The target is a DNA alkylation repair enzyme from Lactobacillaceae, possibly just one domain of it.

Target sequence: MRATDKWVRRVGIMLQLGWKERTDSQYLQTAILANQGDEDFFIQKAIGWALRDYSKVNPEWVRTFVANHALSALAQREGCKYL

The site is mostly helical, taking in Q26, Q29, L33, T64, V66, A67, N68, A73, Q76, R77 and C80, with Q36, H69 and A70 in loops. The binder is an antibody Fv made of heavy (HC) and light (LC) variable domains.

Starting design: VH: EVQLQESGPSLVKPSQTLSLTCSVTGDSITSGFWSWIRKFPGNKLEYMGYINFGGSTYYHPSLKSRISITRDTSKNQHYLQLSSVTTEDTATYYCANLARFYWGEGTLVTVSA VL: DIVLTQSPATLSVTPGDSVSLSCRASQSVSDFLHWYQQKSHESPRLLIKYAKTLASGIPSRFSGSGSGTDFTLSINSVETEDFGMYFCQQANSDPTTFGGGTKLEIK

Predicted starting complex, target first:
């Protein structure tokens, strides 16, 4: 992947931060799964942050997602921080 | 490269506790979600529950009163205990990491008087 | 629990035939549907992940399609090694659930 693409992809993963109940979970899952195998620290941190943020209003969705999809240890730990 | 292996008694008497071990090599159980699944005679698969990287568990509601999943991170093993078994618990038991599509070889446990 | 209904229960074919196996979900599972093959006395083998993505090392004669509630596993020109059980798994909702399976057997 191109280096400039990772910063655009990071923004896409975090696009919905703070949207709470208005979060489009289909968009979120698509953004995360498109970057699932990326070893870049900032991409994995973004995934964790987006999951953690959404878990504040939809913890069941996040719990199910992290249980059923391969994520880095970083993304899992950060995403499940409040679960 | 990642291998999961179930072990434990193949025969258990009714009312006793079924106890199985999953030994994991090639990956650490302190990362990911580690599940138990069973396959009944007639090929029906049933998800039983998991233990995750931090030690938190999930149990299928139909088993919640009888199931316990634990781990020993120093041995890289996780364990299934199912209490008060009946002949209806006869099945092949698998440990798995479903998110990464890892499955153990399976072990047949027969519950019989 | 989300019910996955596989049909047919048994499919008898001659090597070289092309076949399709169905998995229908009782409610939408998005694209979080996986297909496995299981031969006697073996652990499940992943064929297709996320409805359509061929798993590593799986021959291209296998393919998956569908989204939401209707999913299909297709095998182009069945080979003798393909006989066995096939089942689907949904990963959209807890608990994860499995279909009842389709047995692919030689005619």
């Amino acid at each position: 992947m191109r280096a400039t693409d990772k910063w655009v992809r990071r923004v896409g993963i975090m696009l919905q931060l703070g949207w709470k109940e208005r979060t489009d979970s289909q968009y979120l899952q698509t953004a995360i799964l498109a970057n699932q195998g990326d070893e870049d620290f900032f991409i994995q941190k973004a995934i964790g942050w987006a999951l953690r943020d959404y878990s504040k209003v939809n913890p069941e969705w996040v719990r199910t997602f992290v249980a059923n999809h391969a994520l880095s240890a970083l993304a899992q730990r950060e995403g499940c921080k409040y679960l | 490269e990642v291998q999961l292996q179930e072990s434990g008694p193949s025969l258990v008497k009714p009312s006793q506790t079924l106890s199985l071990t999953c030994s994991v090599t090639g990956d650490s159980i302190t990362s990911g979600f580690w599940s138990w699944i069973r396959k009944f005679p007639g090929n029906k698969l049933e998800y039983m529950g998991y233990i995750n990287f931090g030690g938190s568990t999930y149990y299928h509601p139909s088993l919640k009163s009888r199931i316990s999943i634990t781990r020993d991170t120093s041995k890289n093993q996780h364990y299934l205990q199912l209490s008060s078994v009946t002949t209806e618990d006869t099945a092949t038991y698998y440990c798995a990491n479903l998110a990464r599509f890892y499955w153990g070889e399976g072990t047949l446990v027969t519950v019989s008087a | 629990d989300i019910v996955l209904t596989q049909s047919p229960a048994t499919l008898s074919v001659t090597p070289g035939d092309s076949v399709s196996l169905s998995c229908r979900a009782s409610q939408s599972v998005s694209d979080f549907l996986h297909w496995y093959q299981q031969k006697s006395h073996e652990s499940p083998r992943l064929l297709i992940k996320y409805a359509k993505t061929l798993a590593s090392g799986i021959p291209s004669r296998f393919s998956g399609s569908g989204s939401g509630t209707d999913f299909t596993l297709s095998i182009n020109s069945v080979e003798t090694e393909d006989f066995g059980m096939y089942f689907c798994q949904q990963a959209n909702s807890d608990p994860t659930t499995f279909g009842g399976g389709t047995k692919l057997e030689i005619k």

Numbering runs sequentially along each chain, and residues without an HC or LC tag belong to the target. Every structure and outcome here is computed, and none is measured. Each variant is compared with the parent, the best design up to that point.

What does HC F53G do? The phenylalanine, in CDR-H2, lies against Q76, R77 and C80. The result is a large predicted loss, and the model cannot place the binder with confidence. Glycine has no side chain, so this helical patch probably loses a cover that helps anchor the complex.

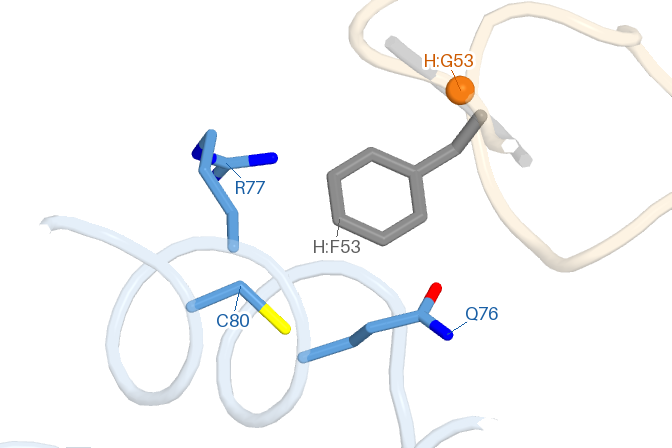
HC F53G beside target Q76, R77 and C80, with the old side chain in gray, the new residue in orange and the target's residues in blue. In every panel, a dashed line is a polar contact in that particular model; the text goes by what most predictions agree on, which may be fewer bonds.

How does HC F33G fare in CDR-H1, where the ring rests on V66 and A67? This variant comes out far behind in the prediction, with no reliable binding position. Those small nonpolar target residues likely need a broad side chain to shield them from water.

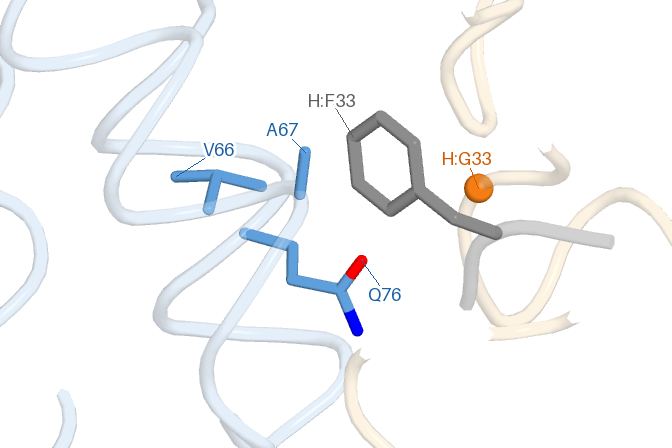
HC F33G with target V66, A67 and Q76.

What follows from LC Y50G? This CDR-L2 tyrosine both leans on H69 and hydrogen bonds to it. A large predicted loss follows, and the docking becomes uncertain. Glycine removes ring and hydroxyl together, so either or both could account for the drop.

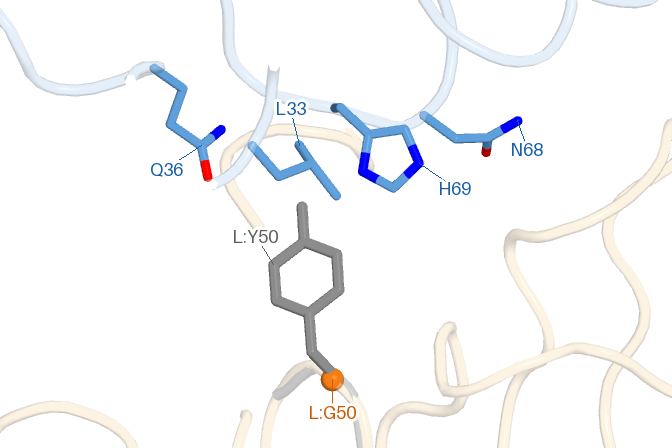
LC Y50G with target L33, Q36, N68 and H69.

What about HC F53Y, which adds a hydroxyl to the ring covering Q76, R77 and C80? It comes out behind in the prediction, and no dependable pose emerges. The extra oxygen may crowd the patch or lack a hydrogen-bond partner, though there are no contacts to confirm either idea.

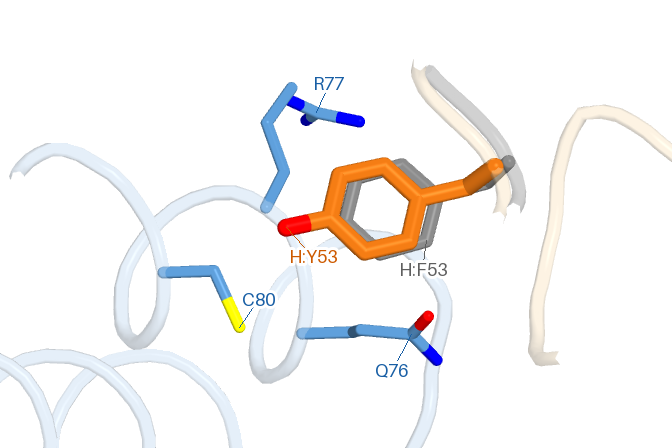
HC F53Y with target Q76, R77 and C80.

How does the complex respond to HC G32P? The backbone of this CDR-H1 glycine hydrogen bonds to Q76. The predicted loss is large, and the binder's placement is left in doubt. Proline has no amide hydrogen and restricts the backbone, so it probably disturbs the loop geometry behind that bond.

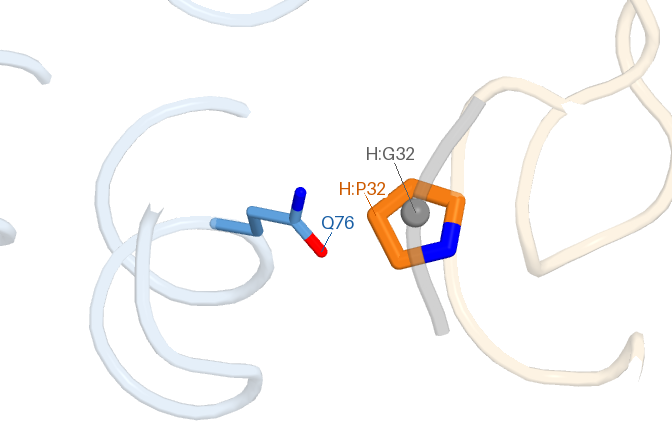
HC G32P near target Q76, with the variant laid onto the parent's pose.

What happens with HC A99P in CDR-H3, where alanine sits against N68 and H69? This is a predicted gain, and the variant becomes the parent. Proline keeps those contacts and reaches A70 as well. Its ring likely fills a little more space along the target's loop and may also steady CDR-H3.

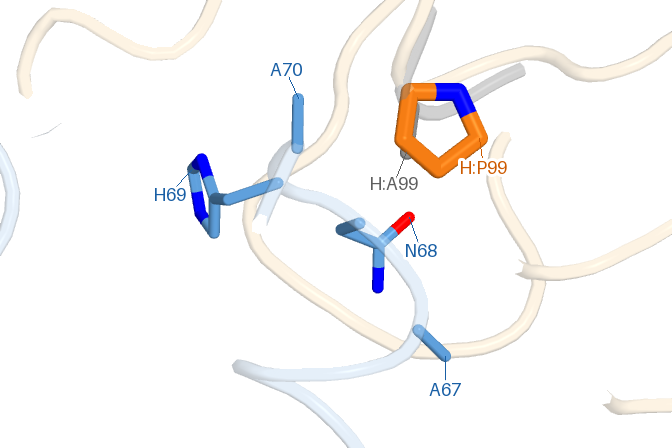
HC A99P with target A67, N68, H69 and A70.

Where does HC F33L leave the design, with leucine replacing the ring on V66 and A67? It ends up far behind in the prediction. Leucine still meets both residues, but HC R100 loses its packing with A70 and LC D94 its hydrogen bond to T64. Nonpolar character alone seems insufficient, and a flat ring may set how the whole binder sits.

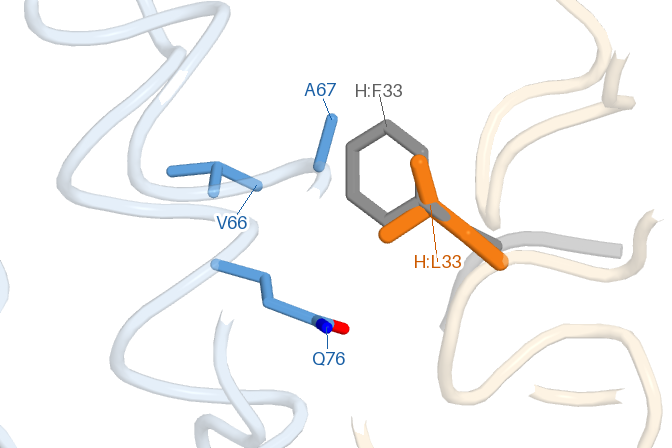
HC F33L with target V66, A67 and Q76.

What do HC F33Y and LC D94G do together? The phenylalanine covers V66 and A67, while the CDR-L3 aspartate rests on T64 and hydrogen bonds to T64 and N68. The pair comes out ahead in the prediction, and both substitutions pass into the parent.

Tyrosine keeps the ring's contacts, glycine only grazes T64 and N68, and LC A91 gains a backbone hydrogen bond to N68. The aspartate lies near the like-charged E60 in the starting design, so removing it may ease repulsion. Neither substitution is tested alone, so neither can take the credit.

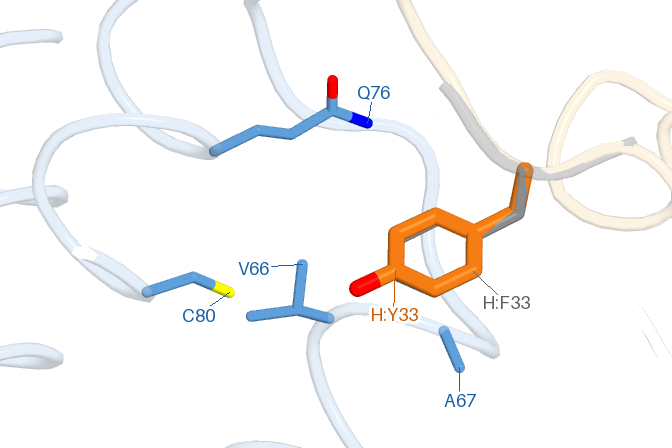
HC F33Y with target V66, A67, Q76 and C80.

What is the effect of HC F53E, an acid in place of the ring on Q76, R77 and C80? The variant suffers a large predicted loss. Glutamate touches and hydrogen bonds to Q76, but gives up C80 and forms no salt bridge with R77. The HC G32 backbone bond to Q76 also goes, although LC S30 picks up a bond to Q26. Polar contacts appear to be a poor trade for broad nonpolar cover here.

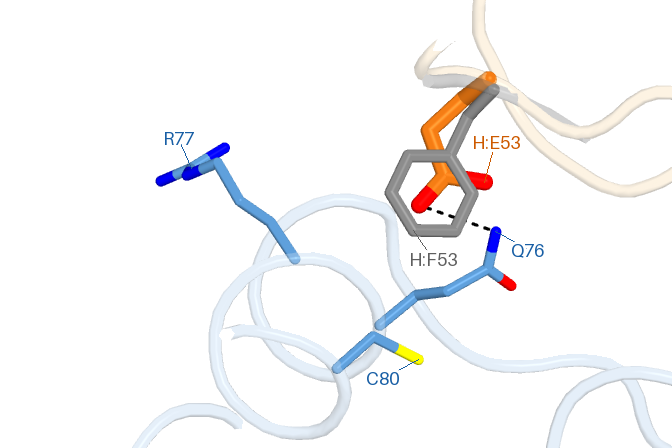
HC F53E with target Q76, R77 and C80.

How does LC F32L turn out in CDR-L1, where phenylalanine contacts Q29, L33 and H69? It brings a predicted gain and is carried forward as the parent. Leucine holds Q29 and H69 but lets go of L33, which LC Y50 now contacts, and LC S30 hydrogen bonds to Q29. The smaller side chain probably gives its neighbours room to settle against the target.

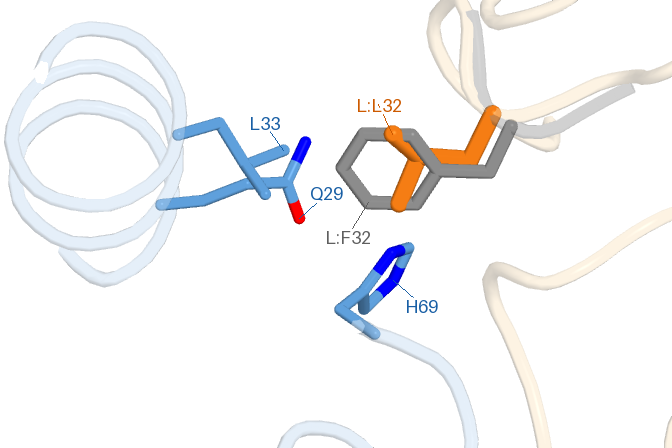
LC F32L with target Q29, L33 and H69.

What comes of pairing LC Y50L with LC N92T? The tyrosine now lies against L33 and H69 and hydrogen bonds to Q36 and H69, while the CDR-L3 asparagine only brushes Q29, T64 and N68. The pair falls far behind in the prediction.

Leucine keeps just a faint touch on L33, and threonine stays marginal at T64 and N68. Losing the tyrosine's packing and bonds is the likelier cause, in line with LC Y50G, though the two substitutions are not separated.

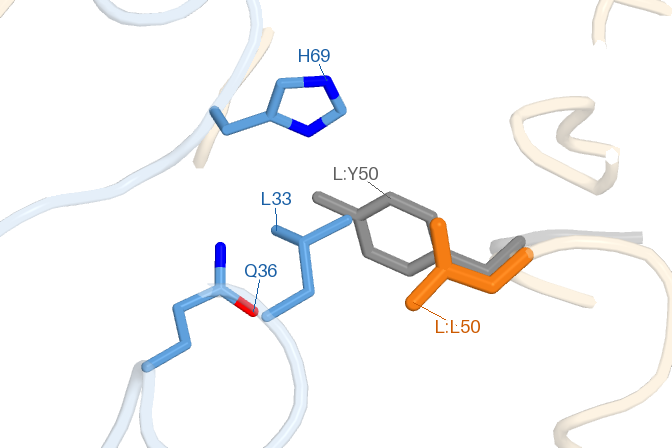
LC Y50L with target L33, Q36 and H69.

And what of HC Y50G, at the CDR-H2 tyrosine that rests on A67? The predicted loss is large. Glycine makes no lasting contact with the target, and although HC P99 now meets A67, the backbone bonds from HC G32 to Q76 and from LC A91 to N68 disappear. LC Y50 also leaves L33. This ring seems to brace the interface well beyond the residue it touches.

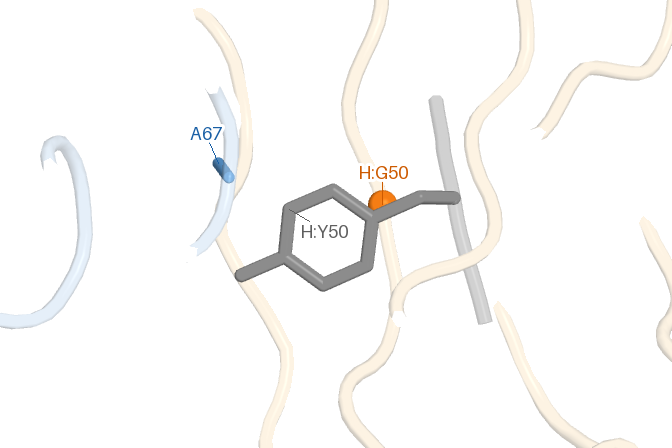
HC Y50G with target A67.

How do HC Y33G and HC R100S fare in combination? The tyrosine covers V66 and A67, and the CDR-H3 arginine now only skims A70. Together they come out far behind in the prediction, with no trustworthy arrangement of the complex. The missing ring could be enough to explain this, given HC F33G, while the serine's share is unknown.

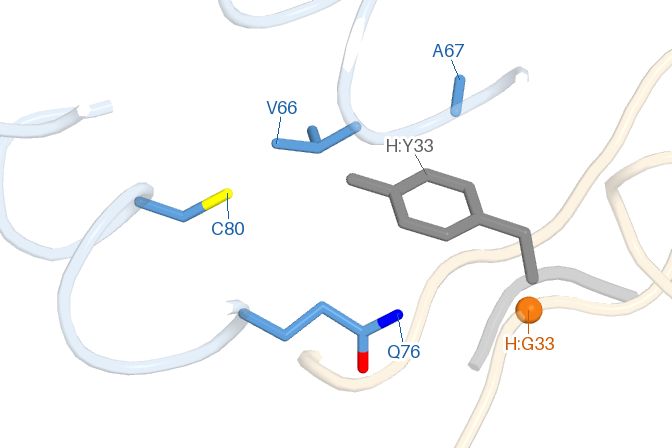
HC Y33G near target V66, A67, Q76 and C80, with the variant laid onto the parent's pose.

What happens when HC F53H is combined with LC L32F? The HC phenylalanine spans Q76, R77 and C80, and the LC leucine contacts Q29 and H69. The outcome is a large predicted loss.

Histidine hydrogen bonds to Q76 and touches Q76 and C80, but not R77. The restored LC phenylalanine regains L33, while LC S30 loses its bond to Q29. Undoing LC F32L presumably costs something, and the smaller, more polar ring at HC 53 probably adds to that cost.

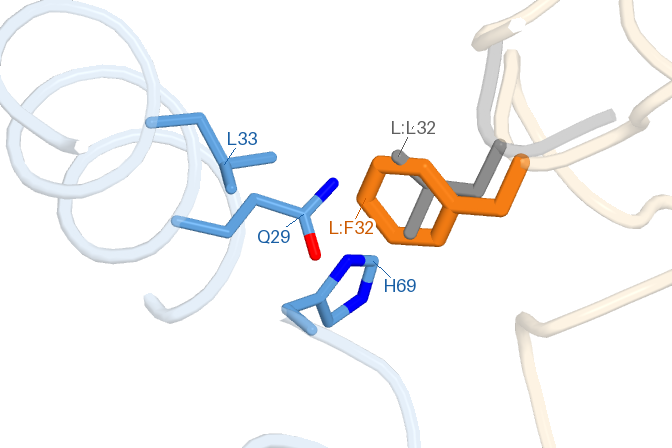
LC L32F with target Q29, L33 and H69.

What does HC S31V do in CDR-H1, where serine makes only glancing contact with A73 and Q76? The prediction is essentially unchanged, so the parent stays. Valine settles against A73, but this small nonpolar contact, probably at the rim of the interface, seems to add little.

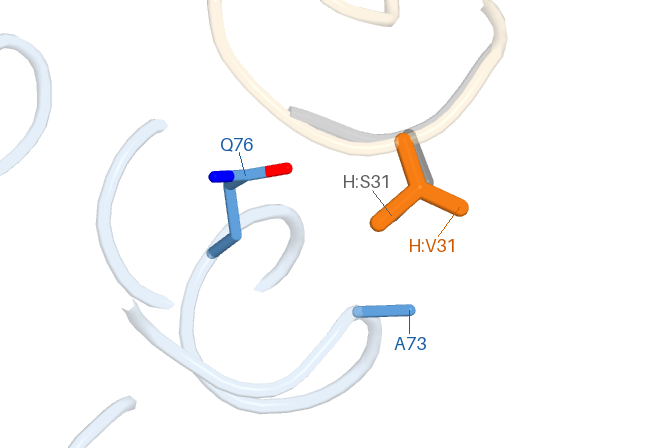
HC S31V with target A73 and Q76.

How about HC R100N, at the arginine that just reaches A70? It comes out level in the prediction and is not kept. Asparagine touches A70 just as lightly, which suggests that neither arginine's length nor its charge contributes much in this parent.

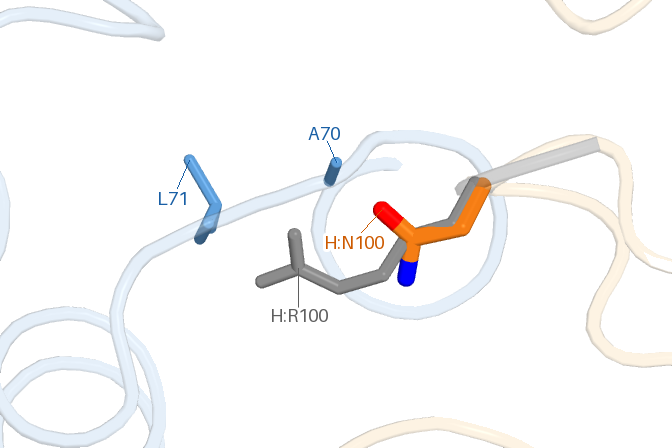
HC R100N with target A70 and L71.

What results from HC T30D, at a CDR-H1 threonine whose backbone hydrogen bonds to R77? There is no clear predicted gain or loss, and threonine remains. Aspartate keeps the backbone bond but forms no salt bridge with R77. A contact made by the main chain is plausibly indifferent to this change of side chain.

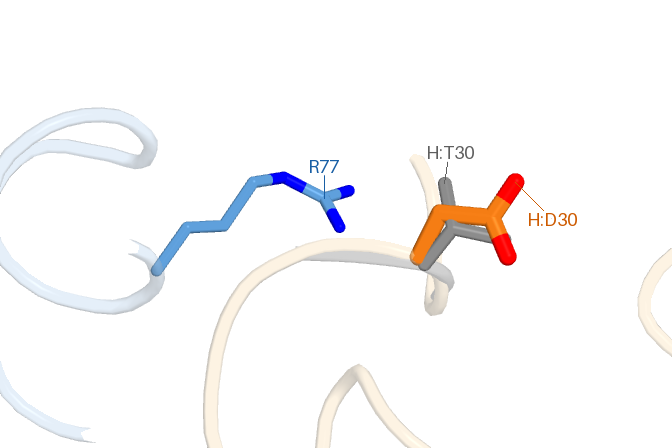
HC T30D with target R77.

Where does LC A91I land? This CDR-L3 alanine lies against N68, and its backbone hydrogen bonds to N68 and H69. The variant about ties with the parent in the prediction and is not adopted. Isoleucine adds packing with H69 and keeps the bond to N68, but the bond to H69 goes, as does that from LC S30 to Q29. The changes may simply cancel.

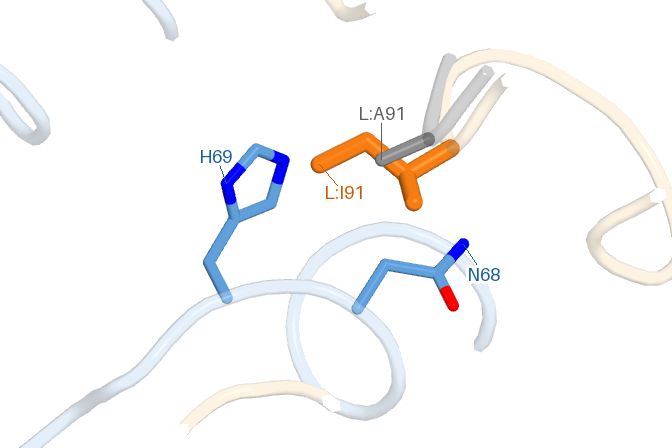
LC A91I with target N68 and H69.

The best design overall carries HC F33Y, HC A99P, LC F32L and LC D94G. It comes out far ahead of the starting design in the prediction, and its modelled interface is moderately confident.

Final design: VH: EVQLQESGPSLVKPSQTLSLTCSVTGDSITSGYWSWIRKFPGNKLEYMGYINFGGSTYYHPSLKSRISITRDTSKNQHYLQLSSVTTEDTATYYCANLPRFYWGEGTLVTVSA VL: DIVLTQSPATLSVTPGDSVSLSCRASQSVSDLLHWYQQKSHESPRLLIKYAKTLASGIPSRFSGSGSGTDFTLSINSVETEDFGMYFCQQANSGPTTFGGGTKLEIK

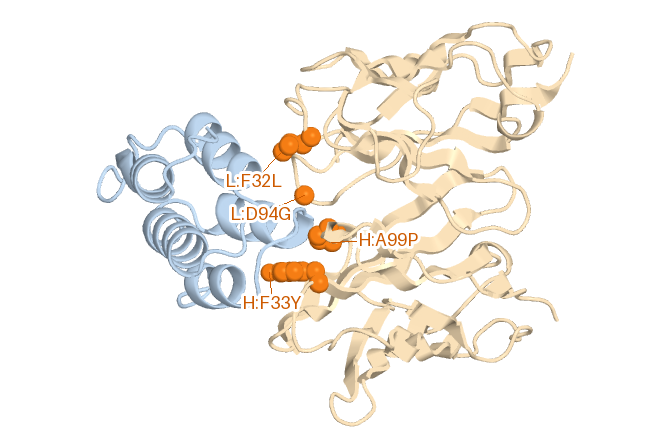
The whole final complex, with the target in pale blue, the binder in pale orange and the side chains that differ from the start as orange spheres.

For this target, the predictions favor an interface carried by aromatic rings. The helical patch of Q76, R77 and C80 prefers phenylalanine at HC 53 over every replacement tried, even tyrosine. V66 and A67 call for phenylalanine or tyrosine at HC 33, with tyrosine at HC 50 also resting on A67. LC 50 is best left as tyrosine, whose ring meets L33 and H69 and which hydrogen bonds to Q36 and H69.

Around those rings, the predictions favor compact residues: proline at HC 99 against the stretch from N68 to A70, leucine at LC 32 against Q29 and H69, and glycine at HC 32 for its backbone bond to Q76. Glycine at LC 94 is supported only alongside HC Y33. HC 30, HC 31, HC 100 and LC 91 each tolerate the substitution tried alone there, without predicted benefit. The changes to avoid are trading the anchoring rings for glycine or leucine, adding polarity or charge at HC 53, and putting proline at HC 32.